# Editing a nanobody against Cas1

The target is the bacterial CRISPR-associated endonuclease Cas1.

Target sequence: MEKSIYIFSDGELRRKGNTLYFEGPAGRKYVPVENVRELLIFGEVTINKKLLDFCSQQEILLHFFNPDYALEN

Starting nanobody, numbered sequentially: QVQLQESGGGLVQPGGSLRLSCIASGRTLDNMLIGWFRQVPGKERTFVSGIIWGDGREYYVNSVKGRFTISRDRAKNTVYLQMNSLKPEDTAVYYCAAPIDVSDENYWGQGTQVTVSS

Predicted complex (target, then binder):
Amino acid sequence: MEKSIYIFSDGELRRKGNTLYFEGPAGRKYVPVENVRELLIFGEVTINKKLLDFCSQQEILLHFFNPDYALEN
Amino acid sequence: QVQLQESGGGLVQPGGSLRLSCIASGRTLDNMLIGWFRQVPGKERTFVSGIIWGDGREYYVNSVKGRFTISRDRAKNTVYLQMNSLKPEDTAVYYCAAPIDVSDENYWGQGTQVTVSS
Repeated sequence: MEKSIYIFSDGELRRKGNTLYFEGPAGRKYVPVENVRELLIFGEVTINKKLLDFCSQQEILLHFFNPDYALEN
Repeated sequence: QVQLQESGGGLVQPGGSLRLSCIASGRTLDNMLIGWFRQVPGKERTFVSGIIWGDGREYYVNSVKGRFTISRDRAKNTVYLQMNSLKPEDTAVYYCAAPIDVSDENYWGQGTQVTVSS
């Protein structure tokens, strides 16, 4: 059973032990990683190598999305 | 919390257009994304487009970019999804959602059916 987790806010995603935390405007939230196929990251999210190594080890895909809106002159 | 009321679905021909509306009531937060997910039978709901309430950042999946436009009217607490150049593969139930920070499979509304067929 595999699921997708979306991160929509700006903040920081960290590894702690065998789990992940997201620190954002609404505070700190544990991100359960059991049966997670992928994280889809929309906000400006800080990550480090320790997090990347953990996701690789757990076979969790990371997808990053950039915002799009018109800039006017 | 915020409550969402969606409308605007229907049946259209390929190449046609629809405009979905999502009215938000209750407390909105600046970092709240309000947007749309869609689901075809037998598959999980997938993100389509959303807008960050406070700063207006817009997000689109690649399959709809250039065809769909999301917008917000803060005075009316409403998010719109303008769907142009509709294709049969856009056929789905469209759900308005307002996740906070991280998705956790929270409530999705009743949904509105969009059907694109000749």

All structures and binding effects here are computed predictions, not measurements.

## Ile52→Val/Val102→Asp

In the binder, Ile52 grazes target Phe8, and Val102 in CDR3 packs against target Phe22 and Lys29. What is the predicted outcome of this round?

Binding is predicted to be greatly impaired, and no reliable pose emerges. A charged aspartate probably suits the face of Phe22 poorly, even with a lysine nearby.

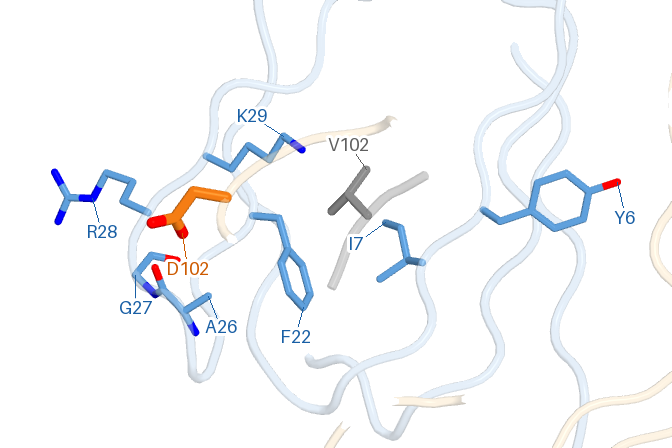
Val102→Asp near target Phe22 and Lys29, with the old side chain gray, the new one orange and target residues blue. In every panel, a dashed line is a polar contact in that particular model; the text counts only contacts that most of the models share.

## Asn31→Asp/Leu33→Met

In CDR1, Asn31 rests on target Pro25 and Leu33 on target Phe8. Would these edits help or hurt?

Neither, by prediction, so the starting design remains the running best. Met33 reaches both Phe8 and Phe42 of the target, while Asp31 leaves Pro25 and only brushes Phe8. The changes may offset each other.

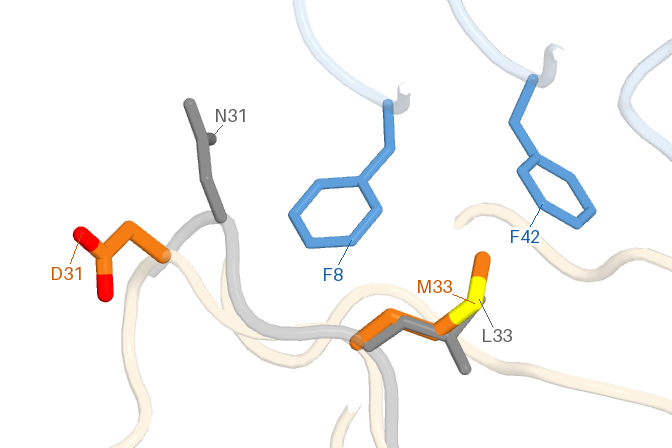
Leu33→Met/Asn31→Asp with target Phe8 and Phe42.

## Leu33→Phe/Arg57→Lys/Tyr59→Asp

Leu33 touches target Phe8, and Arg57 in CDR2 forms a salt bridge with target Asp10. Tyr59 lies against target Phe42, Asn66 and Pro67 and hydrogen-bonds to the Phe42 backbone. How do the edits alter recognition?

Predicted recognition worsens sharply, leaving no dependable pose. Swapping the broad tyrosine for a small charge beside nonpolar rings is one plausible cause.

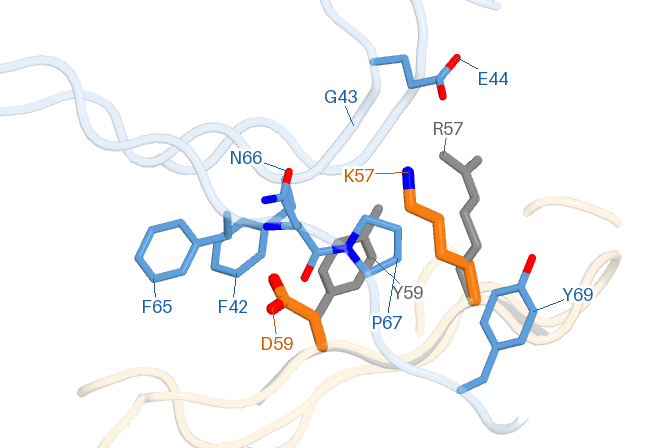
Tyr59→Asp/Arg57→Lys near target Phe42, Asn66 and Pro67.

## Leu33→Pro/Arg57→His/Tyr59→Phe

The same binder residues contact target Phe8, Asp10 and Phe42, respectively. Which way does affinity shift?

Downward, in the prediction, and the pose is uncertain. Proline may distort CDR1, and the shorter, mostly neutral histidine is unlikely to keep the salt bridge.

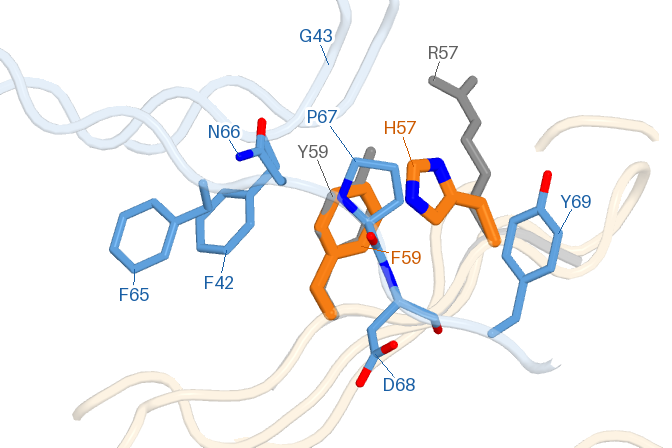
Tyr59→Phe/Arg57→His near target Phe42 and Pro67.

## Met32→Tyr/Leu33→Met/Ile52→Val

Met32 has no lasting target contact, Leu33 packs against target Phe8, and Ile52 skims it. What outcome is expected?

Predicted binding improves, and all three edits enter the running best. Met33 spans target Phe8 and Phe42, Val52 settles against Phe8, Tyr32 brushes it, and binder Arg57 gains a hydrogen bond to its backbone. Together the edits seem to enclose this ring better.

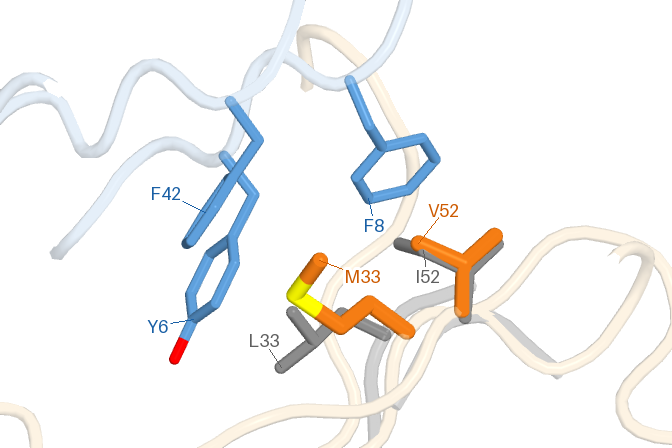
Leu33→Met/Ile52→Val with target Tyr6, Phe8 and Phe42.

## Tyr59→Leu/Ile100→Val

Tyr59 now covers target Phe42, Phe65, Asn66 and Pro67, while Ile100 hardly reaches target Tyr6 and Phe8. Is the pair a help or a hindrance?

Neither, really: predicted binding holds and the running best stays. Leu59 keeps only Phe42, and Val100 remains peripheral. The thinner contacts do not explain the even result.

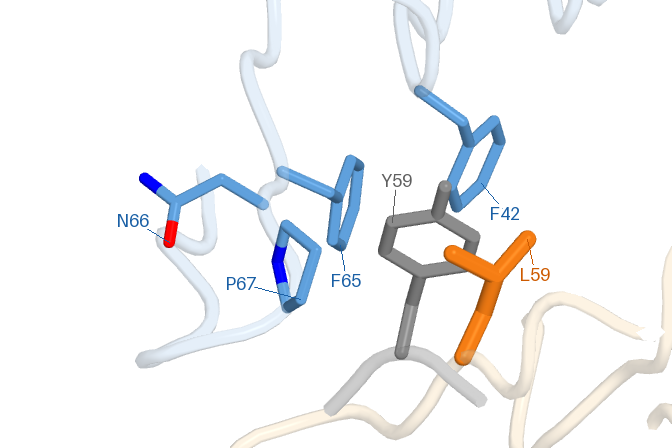
Tyr59→Leu with target Phe42, Phe65, Asn66 and Pro67.

## Val52→Ile/Tyr59→Phe/Asp104→Glu

Val52 meets target Phe8, Tyr59 covers the target patch around Phe42, and Asp104 pairs with target Lys3. What happens to recognition?

Modelled recognition is about unchanged, and the edits are not kept. Each replacement preserves those contacts, suggesting that the hydroxyl at position 59 is dispensable here.

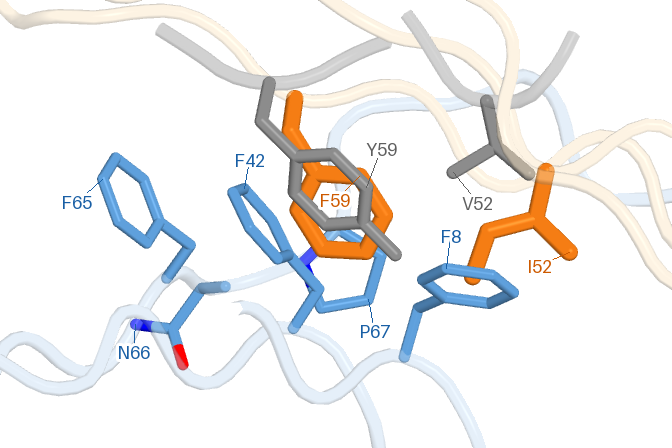
Tyr59→Phe/Val52→Ile with target Phe8, Phe42 and Phe65.

## Asn31→Ala/Arg57→Tyr/Tyr59→Lys

Asn31 grazes target Phe8, Arg57 bonds to its backbone, and Tyr59 sits against target Phe42. In which direction does affinity move?

Predicted affinity drops, without a trustworthy pose. Losing both arginine's hydrogen-bonding group and tyrosine's flat surface may loosen CDR2.

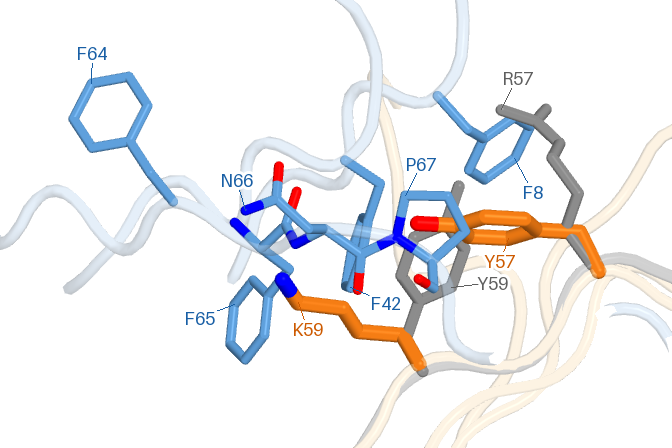
Tyr59→Lys/Arg57→Tyr near target Phe8, Phe42 and Phe65.

## Glu58→Thr/Pro99→Ile

Glu58 makes a backbone-to-backbone hydrogen bond with target Asp68, and Pro99 rests on target Tyr6. How does binding fare?

It is predicted to improve greatly, and both edits join the running best. Thr58 keeps that bond and adds another to the Asp68 backbone, while Ile99 still packs against Tyr6. Removing a negative charge beside an aspartate may help, as may a larger hydrophobic side chain at 99, but neither edit is tested alone.

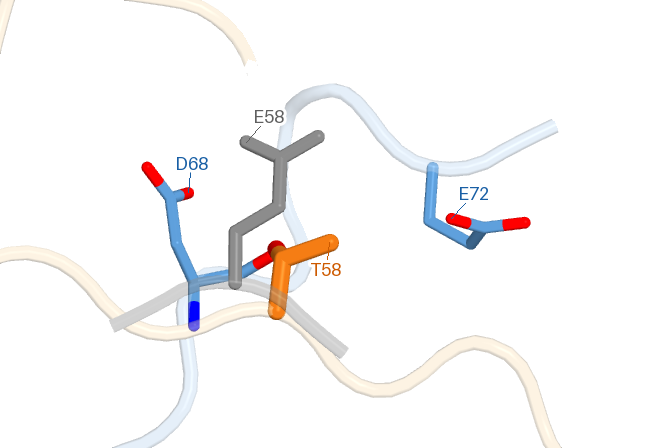
Glu58→Thr with target Asp68 and Glu72.

## Ile99→Leu/Ile100→Ser/Asp104→Gly

Ile99 lies on target Tyr6, Ile100 is peripheral, and Asp104 touches target Pro32 and forms a salt bridge with target Lys3. Do these edits help or hurt?

They are predicted to help, and all three pass into the running best. Leu99 stays on Tyr6, Ser100 remains peripheral, and Gly104 gives up its contacts as binder Ser103 takes up Pro32. The salt bridge appears expendable, and glycine may let the loop settle more comfortably.

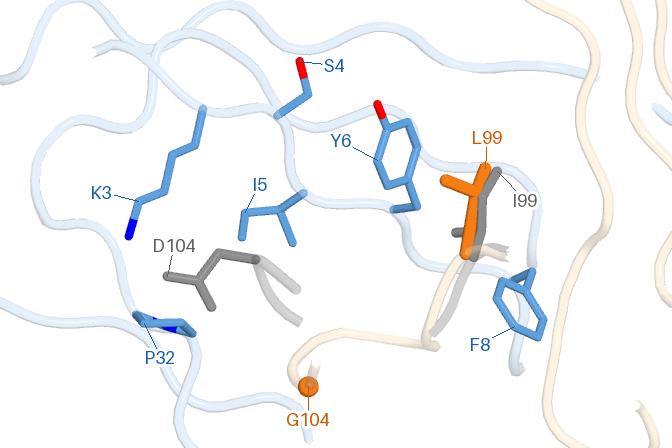
Ile99→Leu/Asp104→Gly with target Lys3, Tyr6 and Pro32.

## Tyr32→Phe/Tyr59→Lys/Ser100→Glu

Tyr32 and Ser100 only brush target Phe8, whereas Tyr59 packs against target Phe42 and bonds to its backbone. How is recognition affected?

It worsens in the model, so the running best stands. Lys59 gains a salt bridge with target Asp68 but loses Phe65, Asn66, Pro67 and the Phe42 hydrogen bond. Binder Thr58 also loses its backbone bond to Asp68. The new charge pair apparently cannot compensate.

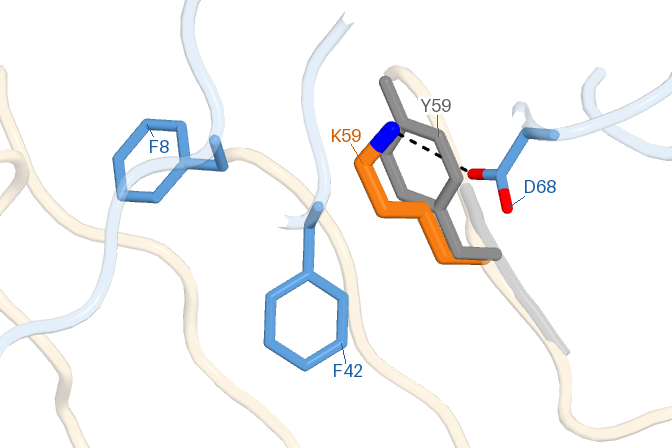
Tyr59→Lys with target Phe8, Phe42 and Asp68.

## Tyr59→Asn/Ser100→Ala/Asp101→Arg

Tyr59 covers the target's Phe42 patch and Ser100 touches little. Asp101 hydrogen-bonds to the backbone of target Phe8 and Ser9 and to the Ser9 side chain. Does affinity rise or fall?

Predicted affinity falls steeply. Asn59 retains only Phe42, Arg101 loses the backbone bonds, and binder Val102 loses its own to target Tyr6. Arginine, a donor, probably cannot replace a carboxylate that accepts bonds from backbone amides.

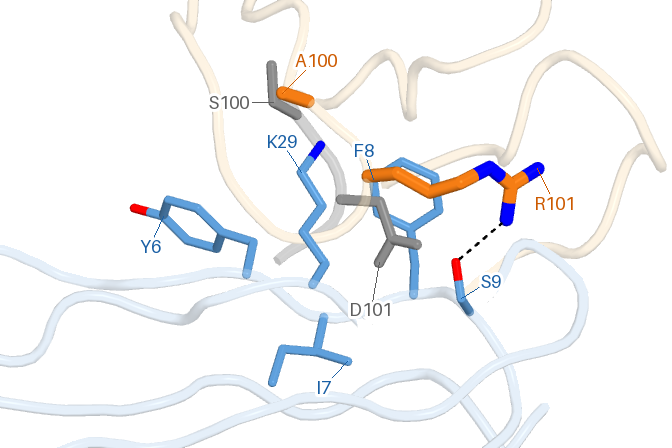
Asp101→Arg/Ser100→Ala with target Tyr6, Phe8 and Ser9.

## Met33→Gly/Arg57→Lys/Asp101→Glu

Met33 spans target Phe8 and Phe42, while Arg57 and Asp101 both bond to the Phe8 backbone. What is the likely binding outcome?

Predicted binding is badly impaired. Glu101 keeps the hydrogen bonds and adds a salt bridge with target Lys29, but Gly33 loses the packing and Lys57 the backbone bond. Those losses are the more visible explanation, though glutamate's extra length may contribute.

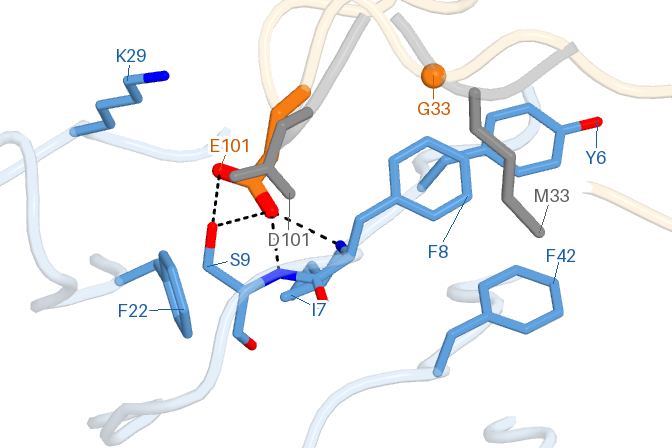
Asp101→Glu/Met33→Gly with target Phe8, Ser9, Lys29 and Phe42.

## Gly54→Ser/Arg57→Lys/Asp101→Leu

Gly54 makes no persistent contact, while Arg57 and Asp101 hold the backbone at target Phe8. Would the interaction benefit or suffer?

It is predicted to suffer heavily, with no credible pose. Leucine's side chain cannot hydrogen-bond, which probably removes an anchor.

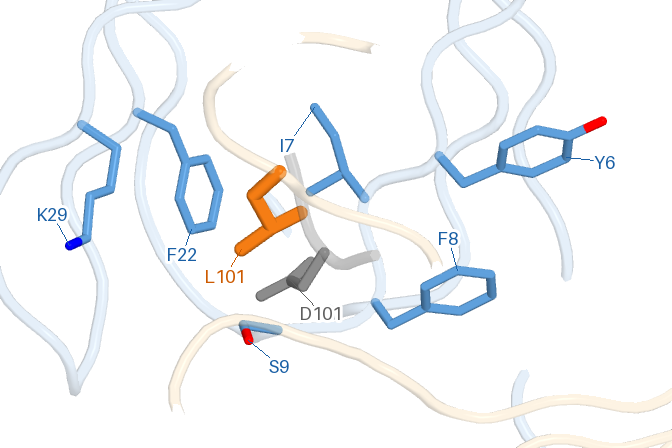
Asp101→Leu near target Phe8 and Ser9.

## Leu99→Gly/Ser100→Gly/Asn106→Gly

Leu99 packs against target Tyr6, which Ser100 and Asn106 merely skim. How does recognition change?

Predicted recognition worsens. Gly99 scarcely reaches Tyr6, Gly106 loses touch, and binder Ser103 leaves target Pro32. Lost packing and a floppier CDR3 are both plausible causes.

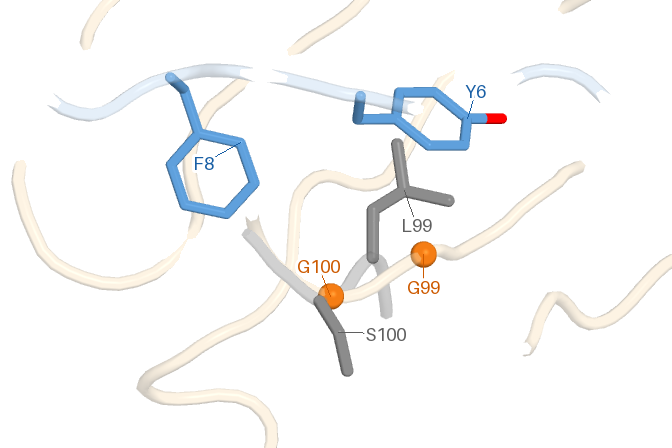
Leu99→Gly/Ser100→Gly with target Tyr6 and Phe8.

## Asn31→Met/Arg57→Met/Tyr59→Asp

Asn31 brushes target Phe8, Arg57 bonds to its backbone, and Tyr59 extends from target Phe42 to Pro67. Where does affinity go?

Far downward, by prediction. Met57 makes no hydrogen bond, Asp59 keeps only packing with Phe42 and Phe65, and binder Tyr60 leaves target Asp68. CDR2 seems to lose much of its grip.

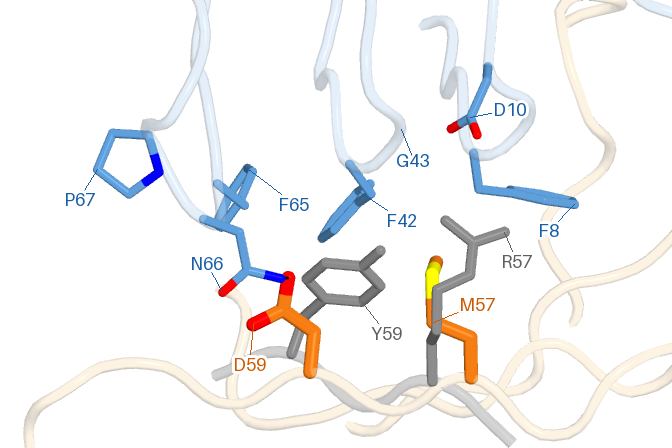
Tyr59→Asp/Arg57→Met with target Phe8, Phe42 and Phe65.

## Arg57→Ser/Thr58→Phe/Asp101→Met

Arg57 and Asp101 bond to the backbone of target Phe8, and Thr58 to that of target Asp68. What outcome do these edits bring?

Modelled binding is much weaker and the pose shifts. Ser57 and Phe58 pick up target Tyr69, but both Phe8 backbone bonds vanish, and Met101 only packs against that residue. The new packing seems a poor substitute for polar anchors.

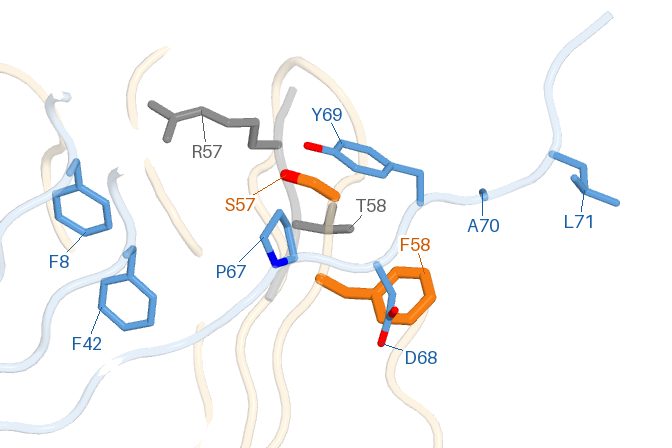
Thr58→Phe/Arg57→Ser with target Phe8, Asp68 and Tyr69.

## Tyr59→Phe/Ser100→Leu/Ser103→Arg

Tyr59 packs against and bonds to target Phe42, Ser100 is peripheral, and Ser103 rests on target Pro32. Do the edits help or hurt?

They hurt predicted binding. Phe59 keeps the packing without the hydrogen bond, Leu100 adds no firm contact, and Arg103 only grazes target Ile5, Tyr30 and Pro32. Since phenylalanine was tolerated earlier, bulk at 103 or 100 is the likelier cause.

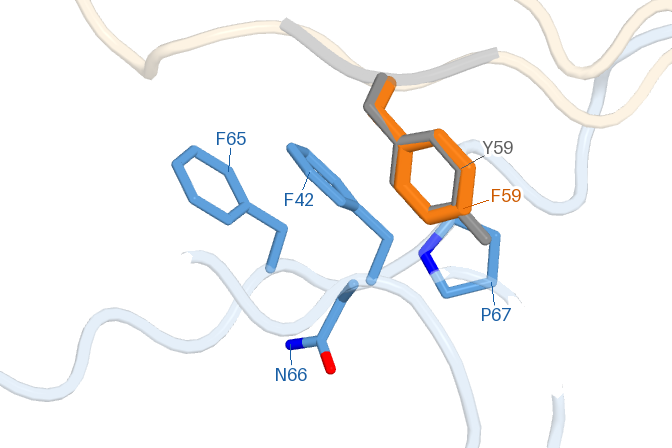
Tyr59→Phe with target Phe42, Phe65, Asn66 and Pro67.

## The overall best design

The best design carries Met32→Tyr/Leu33→Met/Ile52→Val/Glu58→Thr/Pro99→Leu/Ile100→Ser/Asp104→Gly. It is predicted to bind far better than the start, with a confidently modelled interface.

Final sequence: QVQLQESGGGLVQPGGSLRLSCIASGRTLDNYMIGWFRQVPGKERTFVSGIVWGDGRTYYVNSVKGRFTISRDRAKNTVYLQMNSLKPEDTAVYYCAALSDVSGENYWGQGTQVTVSS

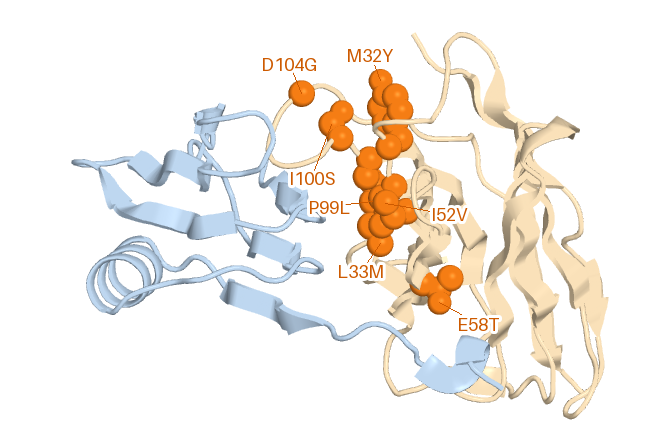
The final complex, with the target pale blue, the binder pale orange and side chains that differ from the start as orange spheres.

## What this target wants

The predictions favor hydrophobic cover for the target's aromatic residues: binder Met33 and Val52 on Phe8, Leu99 or isoleucine on Tyr6, and Val102 on Phe22. Position 59 suits tyrosine against target Phe42 and Phe65, with phenylalanine or leucine tolerated in some combinations. The unedited framework contributes Phe37 on target Tyr6, Phe47 on Leu40, Phe42 and Phe65, and a salt bridge from Glu44 to target Arg37.

They also favor hydrogen bonds to the target backbone, from binder Arg57 and Asp101 at Phe8, Thr58 at Asp68 and Val102 at Tyr6. Small residues suit binder positions 100, 103 and 104.

The changes to avoid are replacing Arg57 or Asp101, putting charged or small polar residues at 59, placing aspartate at 102, and reducing 33 or 99 to glycine. Each accompanies weaker predicted binding, though always alongside other edits, so individual blame remains an inference.